Designing a minibinder for a UPF0332 protein

The target is a UPF0332 protein from Cytophagales.

Target sequence: MRKSKAETIAYRLAKARQDQADAGTLSTVGSWNGAVNRLYYAAFHAVSALLLQQDIVVKSHVGAKGLFELHFIKTGRIDRKWSKFYTRLFENRNDSDYEDFAVFTADDVLPLIPETDELIGLINALIQEN

Starting binder sequence: PPETEREEFLRFRREYRRLRRAARNGEPGVEAAMARFKEKYGLNAEEVEVTYRVHLDAYELEDDQ

The predicted pose of the binder on its target:
Amino acid sequence: MRKSKAETIAYRLAKARQDQADAGTLSTVGSWNGAVNRLYYAAFHAVSALLLQQDIVVKSHVGAKGLFELHFIKTGRIDRKWSKFYTRLFENRNDSDYEDFAVFTADDVLPLIPETDELIGLINALIQEN
Amino acid sequence: PPETEREEFLRFRREYRRLRRAARNGEPGVEAAMARFKEKYGLNAEEVEVTYRVHLDAYELEDDQ
Repeated sequence: MRKSKAETIAYRLAKARQDQADAGTLSTVGSWNGAVNRLYYAAFHAVSALLLQQDIVVKSHVGAKGLFELHFIKTGRIDRKWSKFYTRLFENRNDSDYEDFAVFTADDVLPLIPETDELIGLINALIQEN
Repeated sequence: PPETEREEFLRFRREYRRLRRAARNGEPGVEAAMARFKEKYGLNAEEVEVTYRVHLDAYELEDDQ
């Protein structure tokens, strides 16, 4: 028996919350590039869960960004500032994984933590409405 | 090494631009190729176009002329 839609959504949200916790832990030990990586994946899994609530299956990172834009940002269901924030995490993750010289500092990362929590909270609230 | 999201987009852009050119040129088999492209990414036609545009804007890249 395959997992239900609701079980899969809950699993994705749980992964998002685990990634948030991991970002917090990495920040306490000064692993700023790692923390940034976890914040992106937290947002990605939350967005994936939100899209699945609308019966939209994410198959790629580029698809997730485009689907989020079309179905939630352009429709006005989520404020455009969150498209800009998601893009910022998306690009930060590219930098954190690949560039020896893309060094993130406490000042770069610490403000992203509460902002990521706000986005995930908004997504969770939207999922709970249906 | 794993593909970055930027690298994934650049491949997506190259594939999509090629299909758009093939469609403009009336090349045979473009409908089937477009269908496989959409299935690969899990996107319908409108979603492909929005995905394309939002990434061009994010990376400050120009569309195919």

All structures and effects on binding described here come from a predictive model, with no laboratory measurement behind them.

The first candidate carries Tyr41→Glu in the binder's second helix, where the tyrosine rests against the target's Val62. It ranks higher than the starting design and becomes the incumbent. Glu41 only grazes the target's Lys59 and Ser60, and the binder's Glu39 loses its salt bridge to Lys59. An acid may suit the neighborhood of that lysine, but the contacts do not really explain the gain.

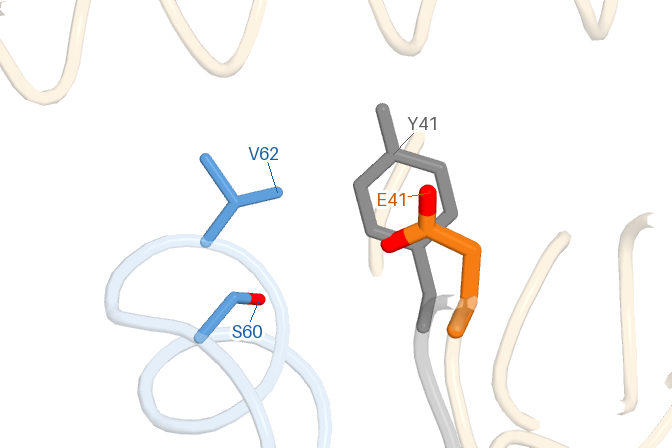
Tyr41→Glu near the target's Ser60 and Val62, with the old side chain gray, the new one orange and target residues blue. Here and below, any dashes link polar atoms that lie close in one sampled model; a bond that most other predictions lack is treated as absent in the text.

His55→Asn, in the third helix, replaces a ring that lies against the target's Val62, Lys65 and Phe90. The result is a large predicted loss. Asparagine hydrogen-bonds to the backbone of Val62 and still touches Lys65, but no longer reaches Phe90. The polar bond probably cannot make up for the ring's packing.

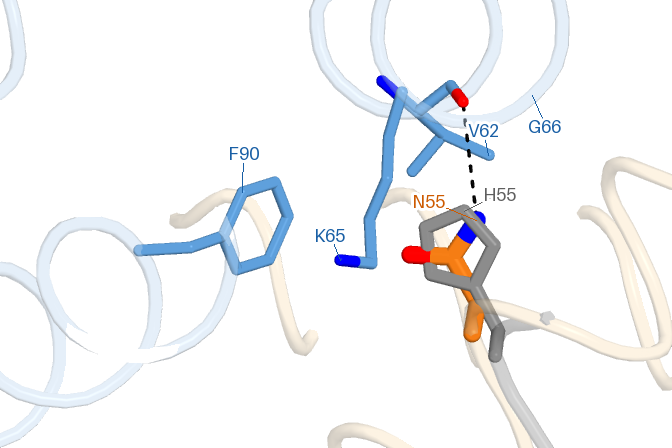
His55→Asn with the target's Val62, Lys65, Gly66 and Phe90.

In the first helix, Glu5 sits against the target's Tyr40, His61, Phe90 and Arg93, forming a salt bridge with the arginine. With Glu5→Arg, the binder is far less likely to bind, by the model. No reliable placement on the target emerges. A long, positive side chain beside Arg93 plausibly brings both repulsion and crowding.

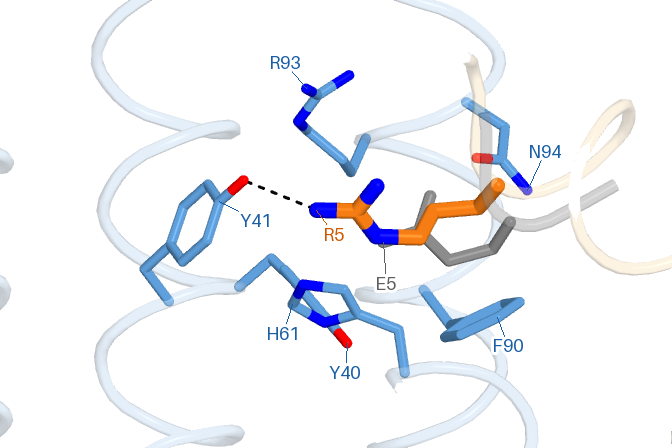
Glu5→Arg among the target's Tyr40, His61, Phe90, Arg93 and Asn94.

Pro1→Trp alters the binder's first residue, which touches Tyr98 in a target loop. This candidate ranks much lower, and the model cannot settle on a bound arrangement. The indole may be too bulky here, though there are no trustworthy contacts to confirm it.

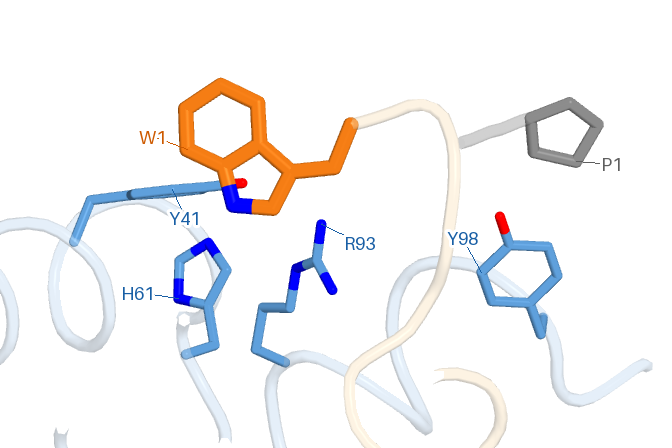
Pro1→Trp laid onto the earlier design's pose, with the target's Tyr41, His61, Arg93 and Tyr98.

Glu3→Tyr lies in the same terminal loop, where the glutamate just brushes the target's Arg93. It is expected to reduce affinity sharply, and the binder's position becomes uncertain. So faint a contact hardly explains this, although the negative charge may matter near the arginine.

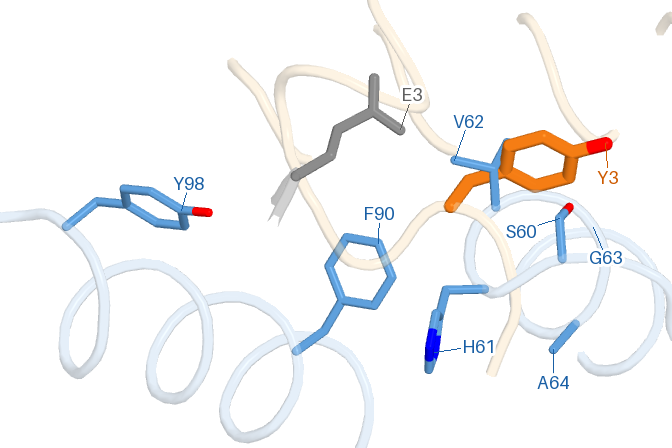
Glu3→Tyr laid onto the earlier design's pose, with target residues including His61, Val62, Phe90 and Tyr98.

Next comes Glu8→Leu, at a first-helix residue that leans on the target's His61 and Val62. The model predicts a large loss and gives no dependable complex. In the starting design, Glu8 hydrogen-bonds to the target's Ser60 and the backbone of Val62. Leucine's side chain can do neither, which suggests that this spot needs a polar partner.

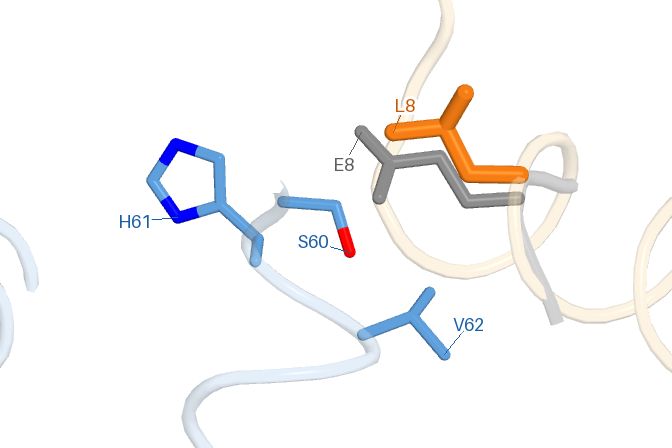
Glu8→Leu beside the target's Ser60, His61 and Val62.

Glu46→Gln removes the charge from a third-helix residue in contact with the target's Leu70. The candidate ranks lower. Glutamine keeps that contact, so packing offers no explanation; the charge may help through longer-range attraction or by stabilizing the start of the helix.

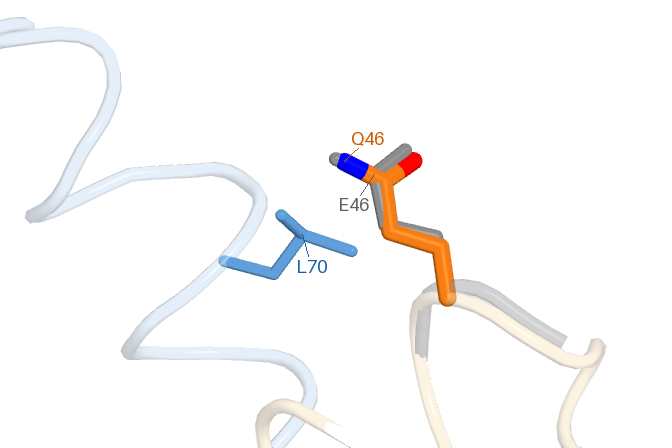
Glu46→Gln next to the target's Leu70.

Glu5→Lys returns to the glutamate that pairs with the target's Arg93 and touches Tyr40, His61 and Phe90. The predicted loss is large. As with arginine, the model finds no convincing way to dock the binder, strengthening the inference that positive charge is unwelcome beside Arg93.

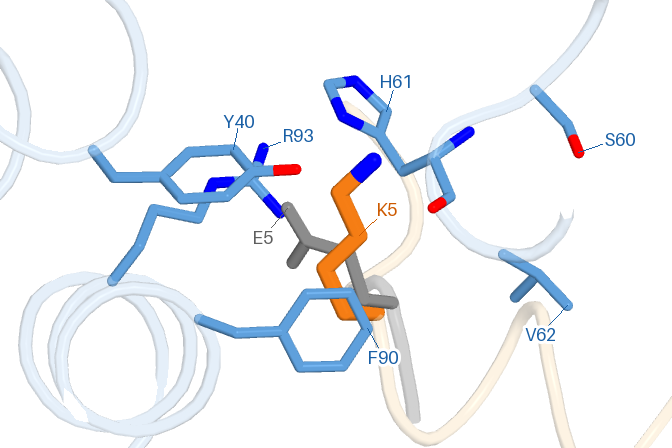
Glu5→Lys laid onto the earlier design's pose, with target residues including Tyr40, His61, Phe90 and Arg93.

Glu5→Ile puts a branched hydrocarbon in place of the same salt-bridging glutamate. This candidate is more likely to bind, by the model, and takes over as the incumbent, keeping Glu41. Isoleucine packs against the target's Tyr40, His61, Phe90 and Arg93, and its backbone hydrogen-bonds to Asn94. The salt bridge is therefore dispensable. A site lined with rings probably prefers a compact nonpolar group to a charge that must shed water to enter.

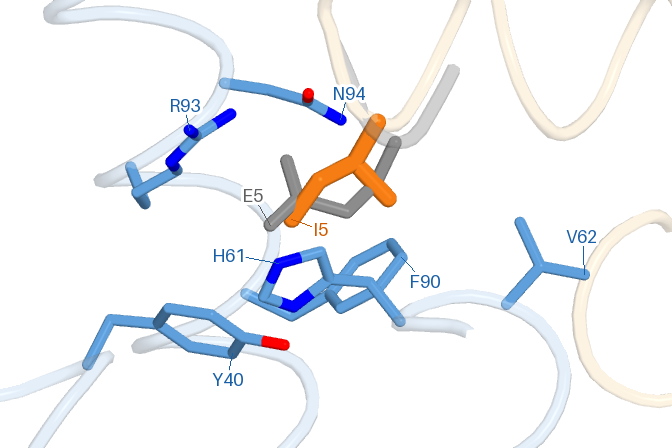
Glu5→Ile among the target's Tyr40, His61, Val62, Phe90, Arg93 and Asn94.

His55→Asn is now tried with Ile5 present, the histidine still touching the target's Val62, Lys65 and Phe90. It ranks lower than the incumbent, though by less than before. Asparagine again bonds to the Val62 backbone and touches Lys65 while missing Phe90. The same pattern in both settings supports a role for the ring's reach.

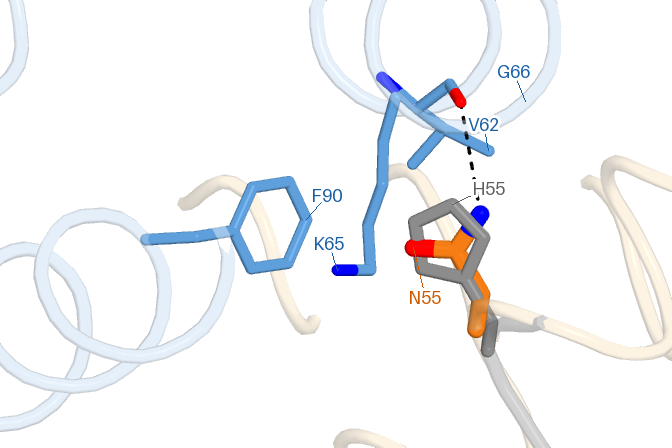
His55→Asn in the Ile5 design, with the target's Val62, Lys65, Gly66 and Phe90.

Glu7→Tyr changes a first-helix residue that scarcely meets the target's Tyr98. The substitution is expected to reduce affinity. Yet the new ring packs against Tyr98, and the binder's Glu8 gains contact with the target's Ser60. These additions do not account for the loss, and they show that more contact need not mean a better prediction.

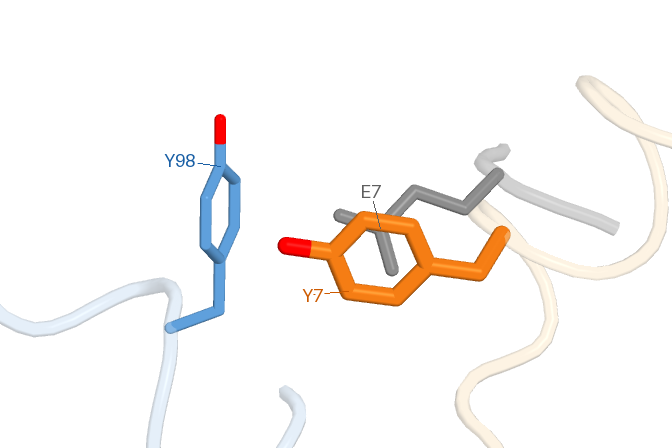
Glu7→Tyr beside the target's Tyr98.

Phe9→Trp enlarges a first-helix ring that rests on the target's Val62. The ranking is essentially unchanged, and the incumbent keeps Phe9. Tryptophan holds the same contact, while the binder's Arg6 and Glu8 pick up the target's Tyr98 and Ser60, respectively. There seems to be room for a larger ring but no reward for it.

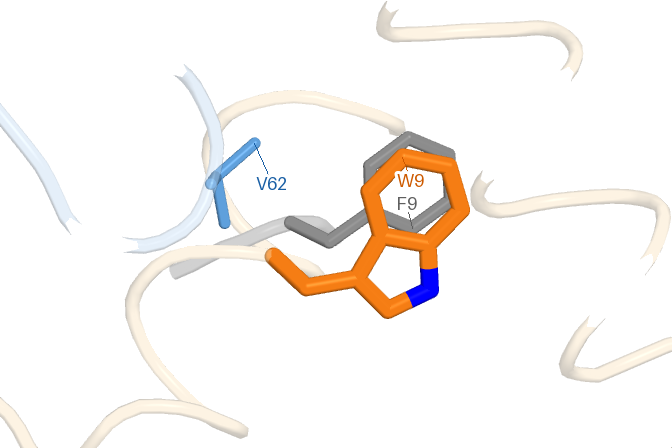
Phe9→Trp against the target's Val62.

Phe9→Tyr adds a hydroxyl to that same ring beside the target's Val62. Here the model predicts a loss. The Val62 contact survives, and the binder's Thr4 now touches the target's Asp97. Since tryptophan is tolerated, size alone is an unlikely cause; the hydroxyl may be poorly accommodated in nonpolar surroundings.

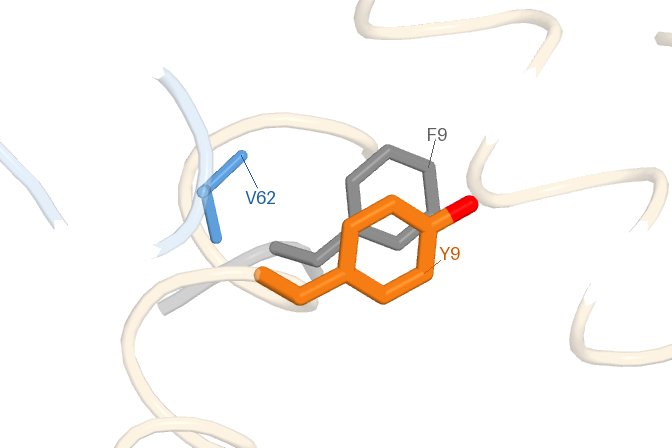
Phe9→Tyr against the target's Val62.

Glu39→Asp shortens a second-helix residue whose backbone hydrogen-bonds to the target's Lys59. The candidate ranks about level with the incumbent and is not carried forward. Aspartate preserves the bond, as one would expect for an interaction that does not use the binder's side chain.

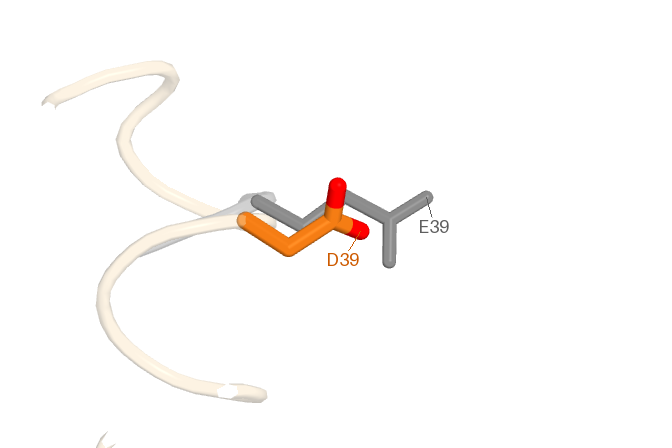
Glu39→Asp, with no target residue close enough to be drawn.

In the third helix, Tyr59→Trp replaces a residue that touches the target's Phe90 and hydrogen-bonds to Asn94. It is expected to enhance affinity, and the candidate becomes the incumbent, retaining Glu41 and Ile5. Tryptophan gives up the hydrogen bond but spreads over Phe90, Glu91 and Asn94. The binder's Thr4 now bonds to Asn94, and its Val50 meets the target's Gly66. Broader coverage of the target helix, with Asn94 still supplied with a partner, probably explains the gain.

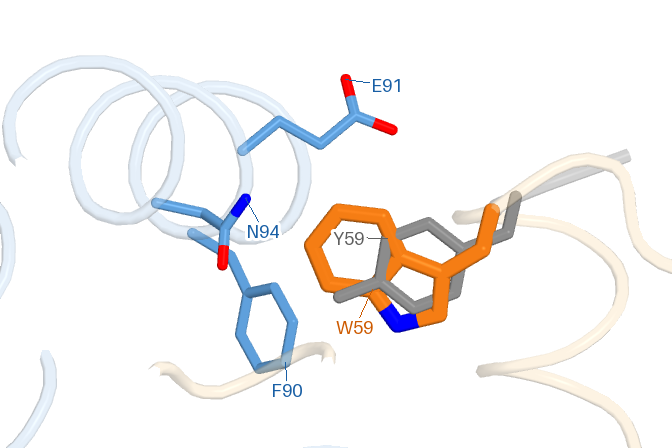
Tyr59→Trp with the target's Phe90, Glu91 and Asn94.

Phe12→Lys swaps another first-helix ring that contacts the target's Val62 for a charged chain. This binder is much less likely to bind, by the model, and has no well-defined position on the target. Lysine presumably makes a poor cover for the valine and may also disturb the binder's own packing.

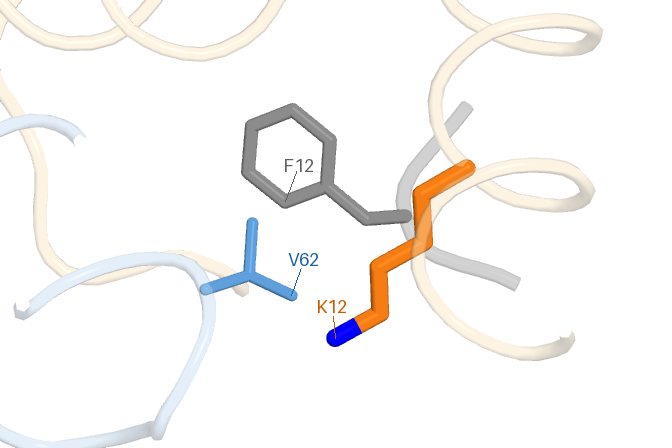
Phe12→Lys near the target's Val62.

Ile5→Met lengthens the side chain nestled among the target's Tyr40, His61, Phe90 and Arg93. It ranks lower, so Ile5 stays. Methionine keeps those contacts, adds packing on Asn94 and bonds to it through the backbone. The contacts do not explain the loss, but a flexible chain may pay more to be held still than branched isoleucine does.

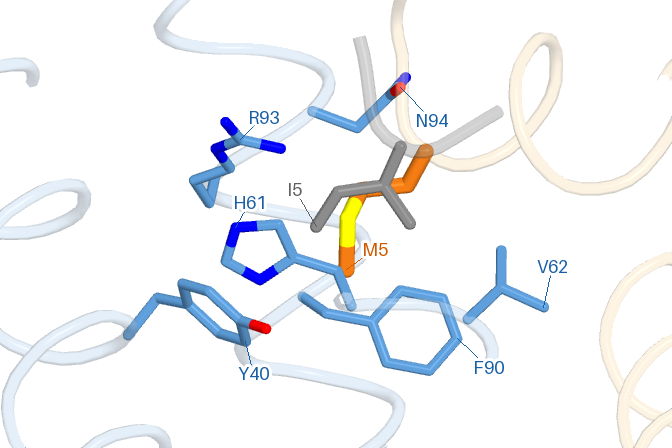
Ile5→Met among the target's Tyr40, His61, Val62, Phe90, Arg93 and Asn94.

The best design overall combines Tyr41→Glu, Glu5→Ile and Tyr59→Trp. It ranks far higher than the starting design, and its interface is predicted with confidence.

Final binder sequence: PPETIREEFLRFRREYRRLRRAARNGEPGVEAAMARFKEKEGLNAEEVEVTYRVHLDAWELEDDQ

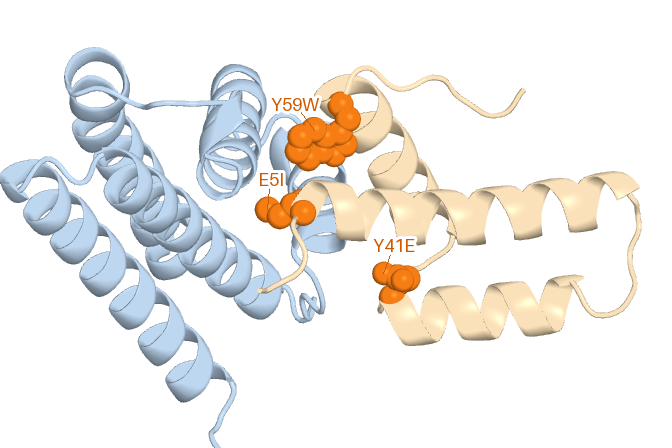
The final complex, with the target pale blue, the binder pale orange and the side chains that differ from the start as orange spheres.

The predictions favor a binder that covers the target around Val62 and Phe90 with well-fitted nonpolar groups and rings. Binder position 5 does best with isoleucine, set against the target's Tyr40, His61, Phe90 and Arg93. Phenylalanines at binder positions 9 and 12 cover the target's Val62, with tryptophan acceptable at 9. Histidine at 55 spans the target's Val62 and Phe90, and tryptophan at 59 extends the cover to Glu91 and Asn94.

Around this center, the model prefers glutamate at binder position 8, where it bonds to the target's Ser60 and Val62 backbone, and favors glutamate over the alternatives tried at 3, 7, 41 and 46. Either acid serves at 39. The binder's Leu43, Glu47, Val50, Thr51 and Val54 line the target helix from Val62 to His71, although their preferences are untested. The predictions argue above all against positive charge at 5 or 12, leucine at 8, large aromatics at 1 or 3 and asparagine at 55, and less strongly against methionine at 5, tyrosine at 7 or 9 and glutamine at 46.